# Substitutions in a minibinder against Selenomonas SecB

The target is SecB from Selenomonas, a protein-export chaperone that keeps newly made proteins unfolded until secretion. Its binding site combined an exposed strand edge, the loop leading into it and an adjacent helical surface. An 87-residue minibinder laid its second strand along that edge and its first helix across the helical surface.

Target sequence: MKMNIMTEYHSPLILEMLEIVEGVFKKKDSDADEIDLIIRPQYSIEQQGDDLYSVTLSLTLSATNEEIYIHVKGKALFHTTSEHQALIQKNTLAIMFPYLRSYITSLTAQPGVTPIVLPPMNIVAMLEELEKS

Starting binder: GSLNFEVFVILTKKRDENGNYFPHLKRAEIIFLPPEGYSEEEADEIFAEKISEAVDEAFDLLAAFDEDGDEDEEIEFTFSFSIESDS

All structures and effects on binding described here came from calculation, with no experimental measurement behind them. Each trial was compared with the baseline, meaning the best design up to that point, and all substitutions were in the binder.

## Trial 1: R27Q + V55T

R27Q + V55T was predicted to be deleterious. Binder R27, in the second strand, had only grazed target I14 and L15, while V55, in the first helix, had rested against target P98. The variant could not be placed reliably on the target. A polar threonine may have suited the nonpolar proline ring poorly, but the two substitutions were not separated.

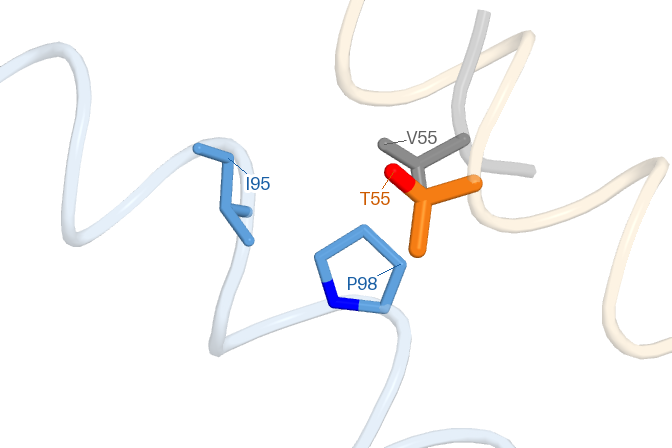
V55T near target I95 and P98, with the old side chain gray, the new one orange and target residues blue. The close-ups each come from a single predicted structure, whose polar contacts are dashed; the text goes by what most predictions agree on, which may be fewer bonds.

## Trial 2: I30M

The calculation disfavored I30M. Binder I30 had made a backbone hydrogen bond with target L13 and packed against target L13 and I95. Methionine left the binding mode uncertain. Being longer, more flexible and without a β-branch, it may have supported the strand pairing less well.

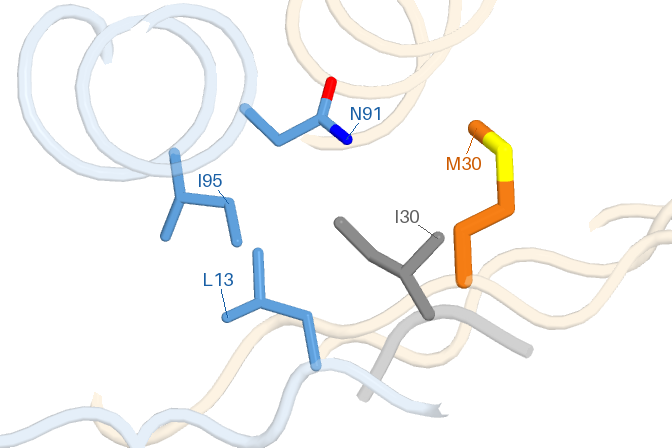
I30M laid onto the earlier design's pose, with target L13, N91 and I95.

## Trial 3: P34I + A48M

P34I + A48M gave a predicted loss. Binder P34, late in the second strand, had no consistent target contact, whereas helix residue A48 had sat against target I123. No dependable pose emerged for the variant. Methionine could have crowded a spot suited to alanine, although the proline replacement might also have been responsible.

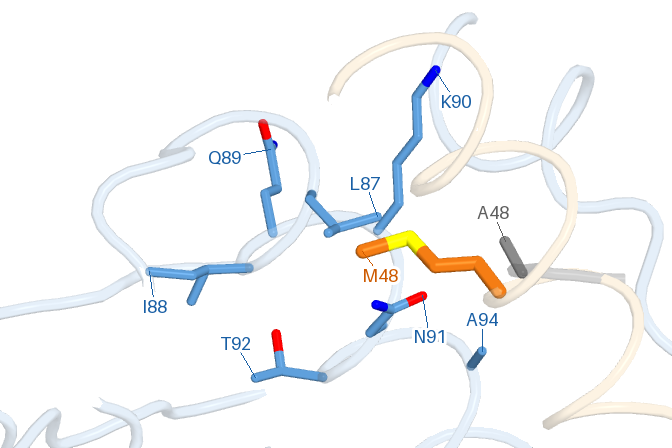
A48M superimposed on the earlier design's pose, beside target L87 through T92 and A94.

## Trial 4: A28V

A28V was strongly favored by the calculation and became the baseline. Like alanine, the binder's valine formed a backbone hydrogen bond with target L15 and packed against target L15 and I95. With the partners unchanged, the likely explanation was fuller hydrophobic packing, together with valine's preference for strands. The predicted gain came even though binder D44 lost its salt bridge to target K90.

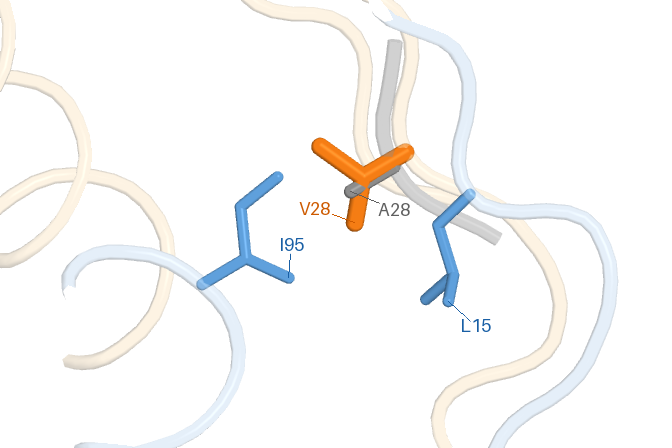
A28V with target L15 and I95.

## Trial 5: P34E + E45D

P34E + E45D was predicted to be beneficial, and both were carried forward. In the baseline, binder P34 lay against target T7. Glutamate, which has the backbone NH that proline lacks, made a backbone hydrogen bond with that residue and packed on target Y9.

In the helix, binder E45 had scarcely reached target K90 and I123, but the shorter D45 formed a salt bridge with K90. Binder F32 also gained packing on target L13 and L87, and binder E40 on target H84. Either the extended pairing or the charge pair could have helped.

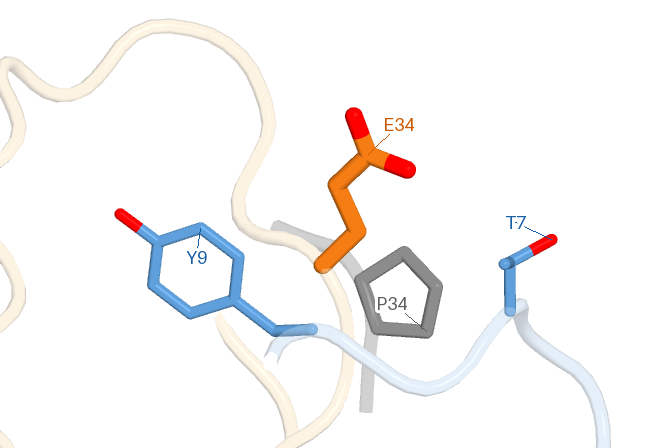
P34E alongside target T7 and Y9.

## Trial 6: I30V

I30V was predicted to be neutral, so the baseline stood. Valine kept the backbone hydrogen bond to target L13 but, being a carbon smaller, lost the packing on target I95. Binder I51 picked up contact with I95, possibly making up the difference.

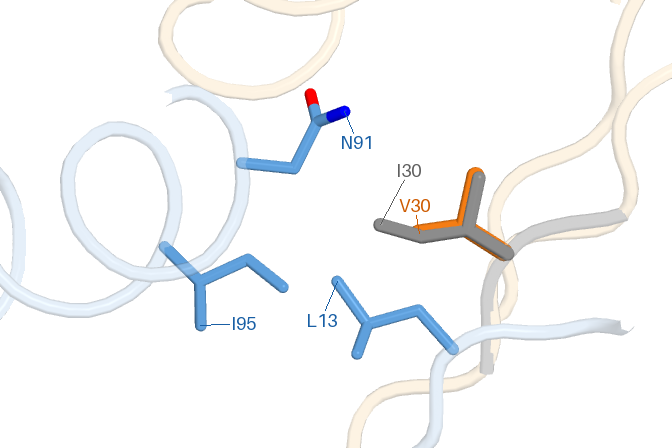
I30V near target L13, N91 and I95.

## Trial 7: I31N + F32P

I31N + F32P produced a large predicted loss. Binder I31 had packed on target E8, while asparagine only brushed target P12. Binder F32 had made a backbone hydrogen bond with target Y9 and packed against target Y9, L13, L87 and N91, all of which proline traded for contact with target H10.

Binder E34 also lost its backbone bond to target T7, and binder E40 separated from target H84. Proline's missing NH was a plausible cause, though this pair alone could not establish it.

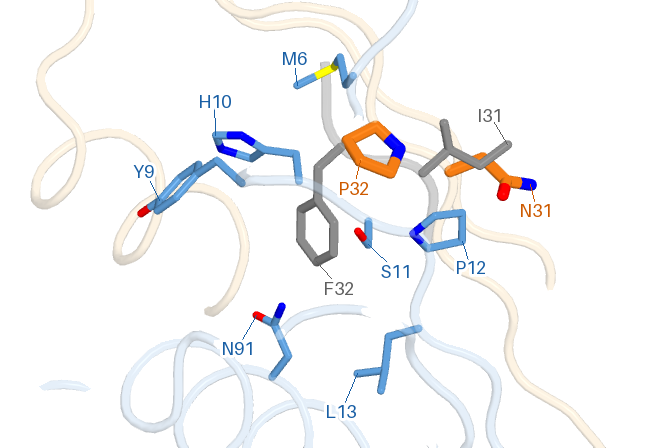
I31N + F32P with target M6, Y9 through L13, and N91.

## Trial 8: P35N + K50L + D70E

The calculation favored P35N + K50L + D70E, which became the baseline. At the end of the second strand, binder N35 kept proline's packing on target Y9 and added a hydrogen bond to it. Binder positions 50, in the helix, and 70, in a loop, had no steady target contact before or after.

Meanwhile, binder F32 lost packing on target L13 and N91, and binder L33 on target M6. The new hydrogen bond offered the most visible explanation, but effects on the binder's own fold could not be excluded.

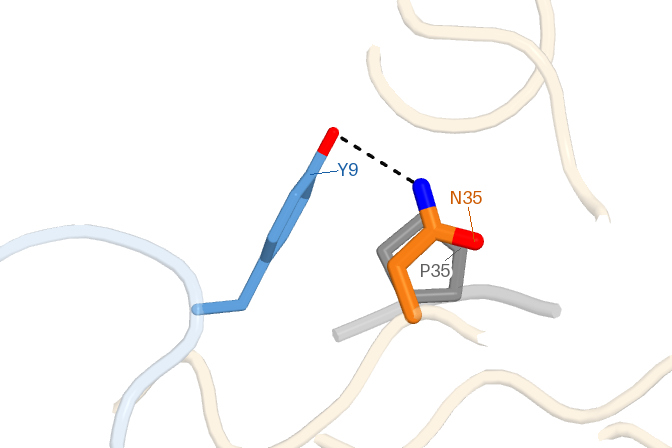
P35N beside target Y9.

## Trial 9: F32P

F32P on its own was predicted to be strongly deleterious. Proline still touched target Y9, but phenylalanine's backbone bond to it disappeared, along with packing on target H10 and L87. Binder N35 lost its hydrogen bond to target Y9, and binder E40 and D44 lost contacts with target H84. Removing both the backbone donor and the aromatic ring apparently loosened the strand and the neighboring helix together.

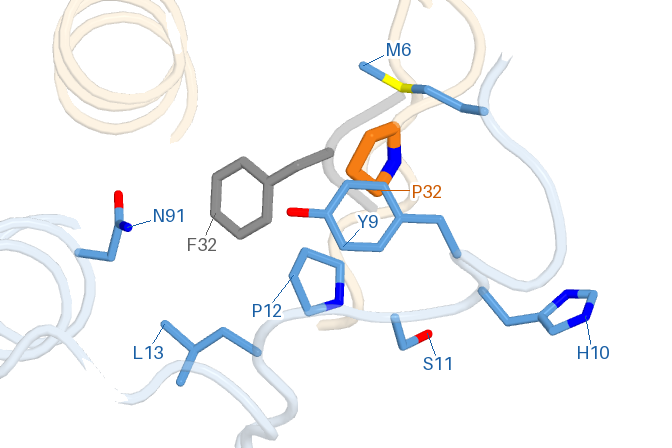
F32P among target M6, Y9 through L13, and N91.

## Trial 10: L33V

L33V was heavily disfavored by the calculation. Binder L33 had shared a backbone hydrogen bond with target Y9, whereas valine made only glancing contact with target T7. Further along the strand, binder I30 lost its bond to target L13 and its packing on I95, and binder I31 left target P12. New packing between binder S52 and target M121 did not compensate.

Valine normally suits strands, so the result may have reflected a need for leucine's particular shape to keep this segment aligned.

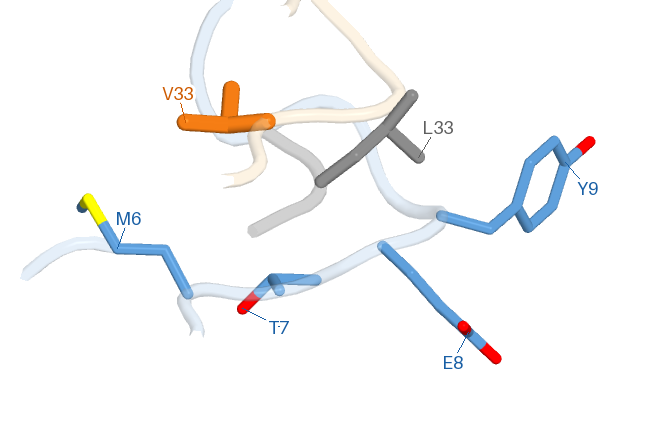
L33V with target M6, T7, E8 and Y9.

## Trial 11: F22L + E41L

A large predicted loss followed F22L + E41L. Binder F22, early in the second strand, had packed against target Y99, Y103 and S106, while helix residue E41 had marginal contact with target K90. The variant had no trustworthy pose. Losing an aromatic ring beside the tyrosines, or an acid near the lysine, could each have contributed.

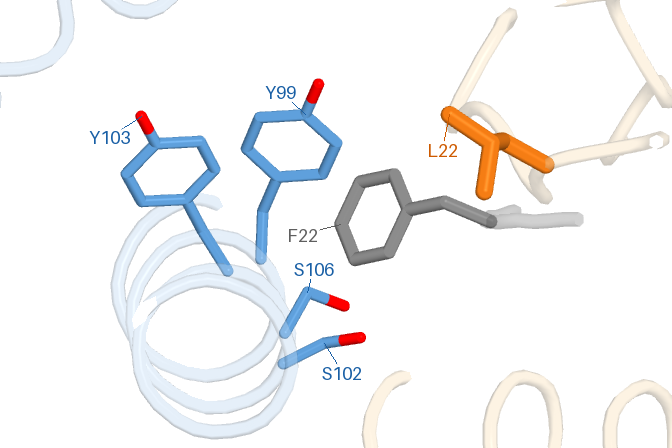
F22L near target Y99, S102, Y103 and S106.

## Trial 12: I30V

On the updated baseline, I30V brought no appreciable predicted change and was not kept. The backbone bond to target L13 again survived while packing on target I95 was lost. Binder I51 gained contact with target N91 and I95, suggesting that the helix could cover for the smaller side chain.

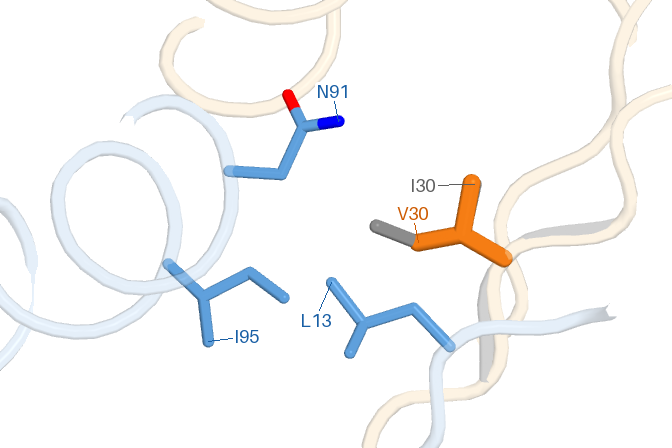
I30V shown with target L13, N91 and I95.

## Trial 13: Y21L + I30V

Y21L + I30V yielded a predicted gain, and the pair entered the baseline. Binder V30 and I51 behaved as in the previous trial, and neither tyrosine nor leucine at binder position 21, in the second strand, contacted the target consistently. Since I30V alone had been neutral on the same baseline, the difference pointed to Y21L, by itself or in combination. The contacts did not explain why.

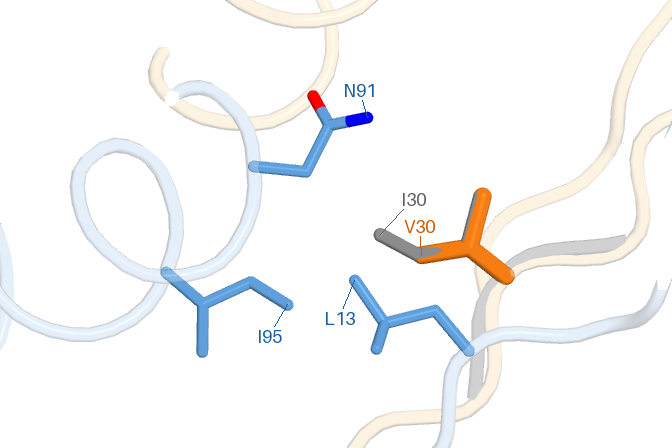
I30V next to target L13, N91 and I95.

## Trial 14: N20K + F32P + Y38F

N20K + F32P + Y38F was disfavored by the calculation. Binder K20, in the second strand, skimmed target A109 where asparagine had made no steady contact, and loop position 38 remained disengaged. Binder P32 lay against target H10, S11 and P12, without phenylalanine's backbone bond to Y9 or packing on L87.

Binder E40 and D44 gained packing on target Y9, but binder N35 lost its hold on that residue and E40 lost its hydrogen bond to target H84. Given trial 9, proline was the likeliest cause.

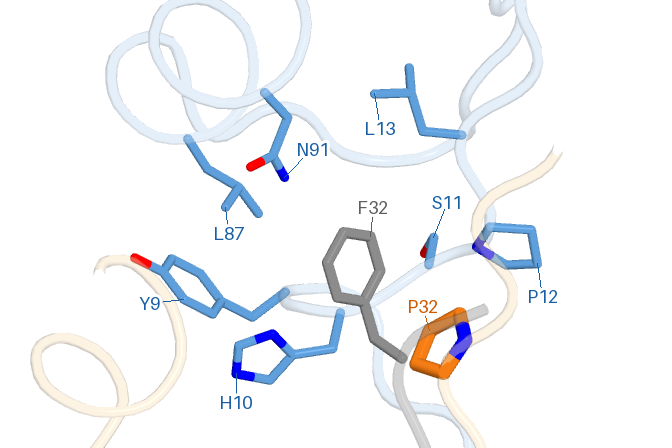
F32P with target Y9 through L13, L87 and N91.

## Trial 15: F8T + I31N

F8T + I31N was predicted to be neutral and was not retained. Binder position 8, in the first strand, had no regular target contact in either form. At position 31, isoleucine's packing on target P12 faded to a light touch.

Binder F32 gained a backbone bond with target H10, while binder H24 lost its bond to the target L18 backbone and binder I51 left target A94. This tolerance of asparagine supported proline as the main problem in trial 7.

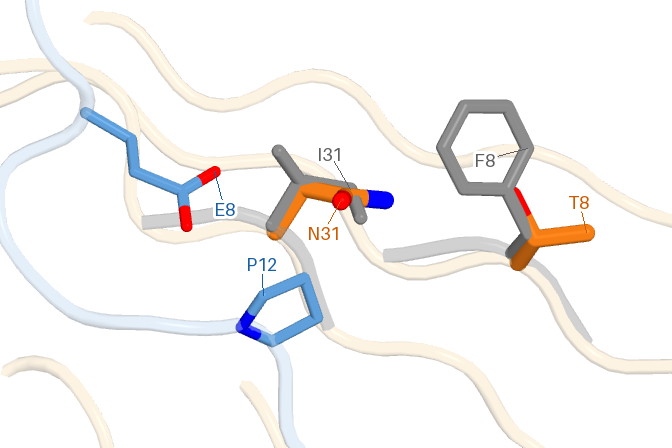
F8T + I31N with target E8 and P12.

## Trial 16: F32Y + A48K + D56E

F32Y + A48K + D56E was predicted to be deleterious. Binder Y32 kept phenylalanine's contacts, added packing on target Y9, P12 and L13, and hydrogen-bonded to target N91. Binder E56 preserved aspartate's packing on target P98 and salt bridge with R101.

Binder A48 had packed on target K90 and I123 and made a hydrogen bond through its backbone to N91. Lysine lost the I123 and N91 contacts, lying instead against target K90 and V124. Elsewhere, binder F22 gained packing on target S102 and S106, and binder H24 lost its bond to target L18. A bulky positive residue beside the target's lysine was a reasonable suspect, though it was never tested alone.

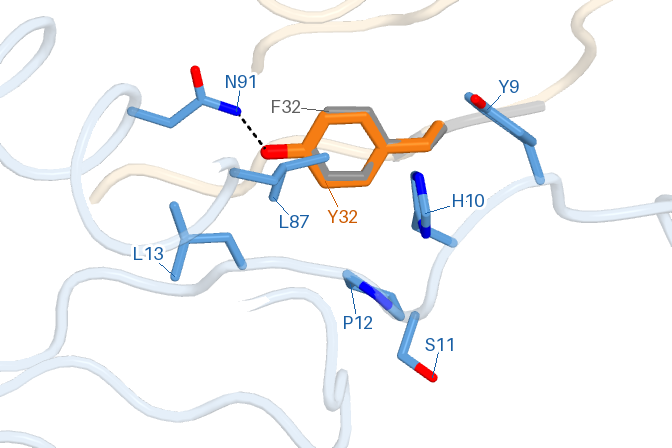
F32Y among target Y9 through L13, L87 and N91.

## Trial 17: V30F + F47T

The calculation strongly disfavored V30F + F47T. Binder F30 packed on target L13 and N91 but lacked valine's backbone bond to L13. In the helix, F47 had packed against target Y9 and L87, and threonine made no lasting contact.

Binder I31 left target P12, and binder F32 lost its bond to target Y9 and its packing on L87. New contacts from binder R27 to target I14 and binder E49 to target I123 were not enough. The bulky ring may have pried the strands apart while threonine left a gap under the helix.

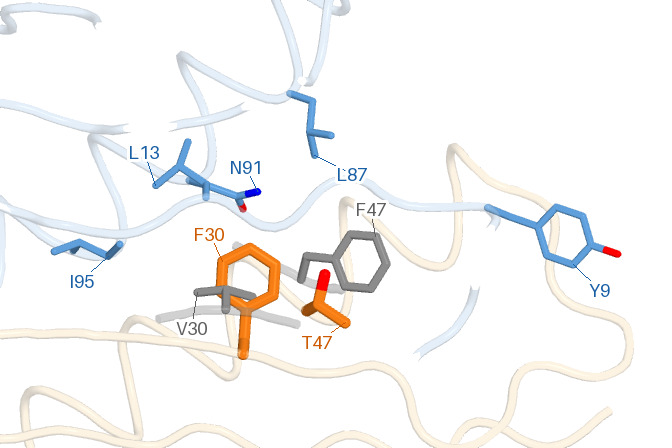
V30F + F47T with target Y9, L13, L87, N91 and I95.

## Trial 18: N4A + F32P

N4A + F32P led to a large predicted loss. Binder position 4, in the first strand, had no stable target contact either way. Proline again removed the backbone bond to target Y9 and the packing on L87, touching target H10 and S11 instead. Binder D44 lost target H84, and binder F47 lost target L87 while gaining H10. The pattern resembled that of F32P alone.

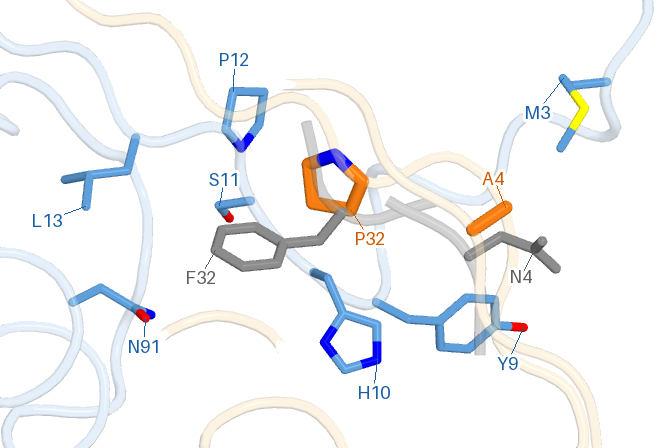
N4A + F32P with target M3, Y9 through L13, and N91.

## The final design and what SecB asks of a binder

The best design came from trial 13 and carried Y21L + A28V + I30V + P34E + P35N + E45D + K50L + D70E. Its interface was modelled with confidence, and it represented a large predicted gain over the start.

Final binder: GSLNFEVFVILTKKRDENGNLFPHLKRVEVIFLENEGYSEEEADDIFAELISEAVDEAFDLLAAFDEDGEEDEEIEFTFSFSIESDS

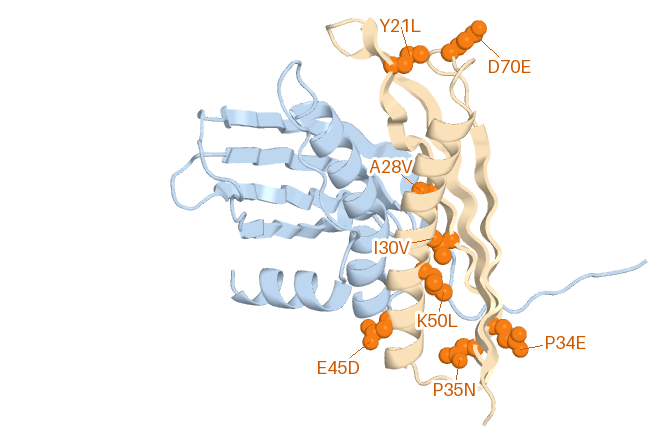
The final complex, with the target pale blue, the binder pale orange and side chains that differ from the start as orange spheres.

The predictions favored, above all, intact backbone pairing from binder positions 28, 30 and 32 to target L15, L13 and Y9. Valine at 28 gave the clearest predicted gain from a single substitution. Position 30 accepted the β-branched isoleucine or valine, while phenylalanine at 32 and leucine at 33 were worth preserving. Position 31 appeared more forgiving, and favored designs replaced the prolines at 34 and 35 with polar residues.

Along the binder helix, the preferred design placed aromatic F47 against target Y9 and L87, small A48 against target K90 and I123, and hydrophobic I51 and V55 over target A94, I95 and P98. Binder H24, L25 and F59 met target Y99. Acidic residues supplied the polar contacts, with binder E40 and D44 at target H84, D45 at target K90 and D56 at target R101. Most of these assignments rested on modelled contacts or combined substitutions.

The calculations argued most directly against proline at binder position 32, valine at 33 and methionine at 30. With less certainty, they also discouraged phenylalanine at 30, long side chains at 48, threonine at 47 or 55, and loss of the aromatic ring at 22.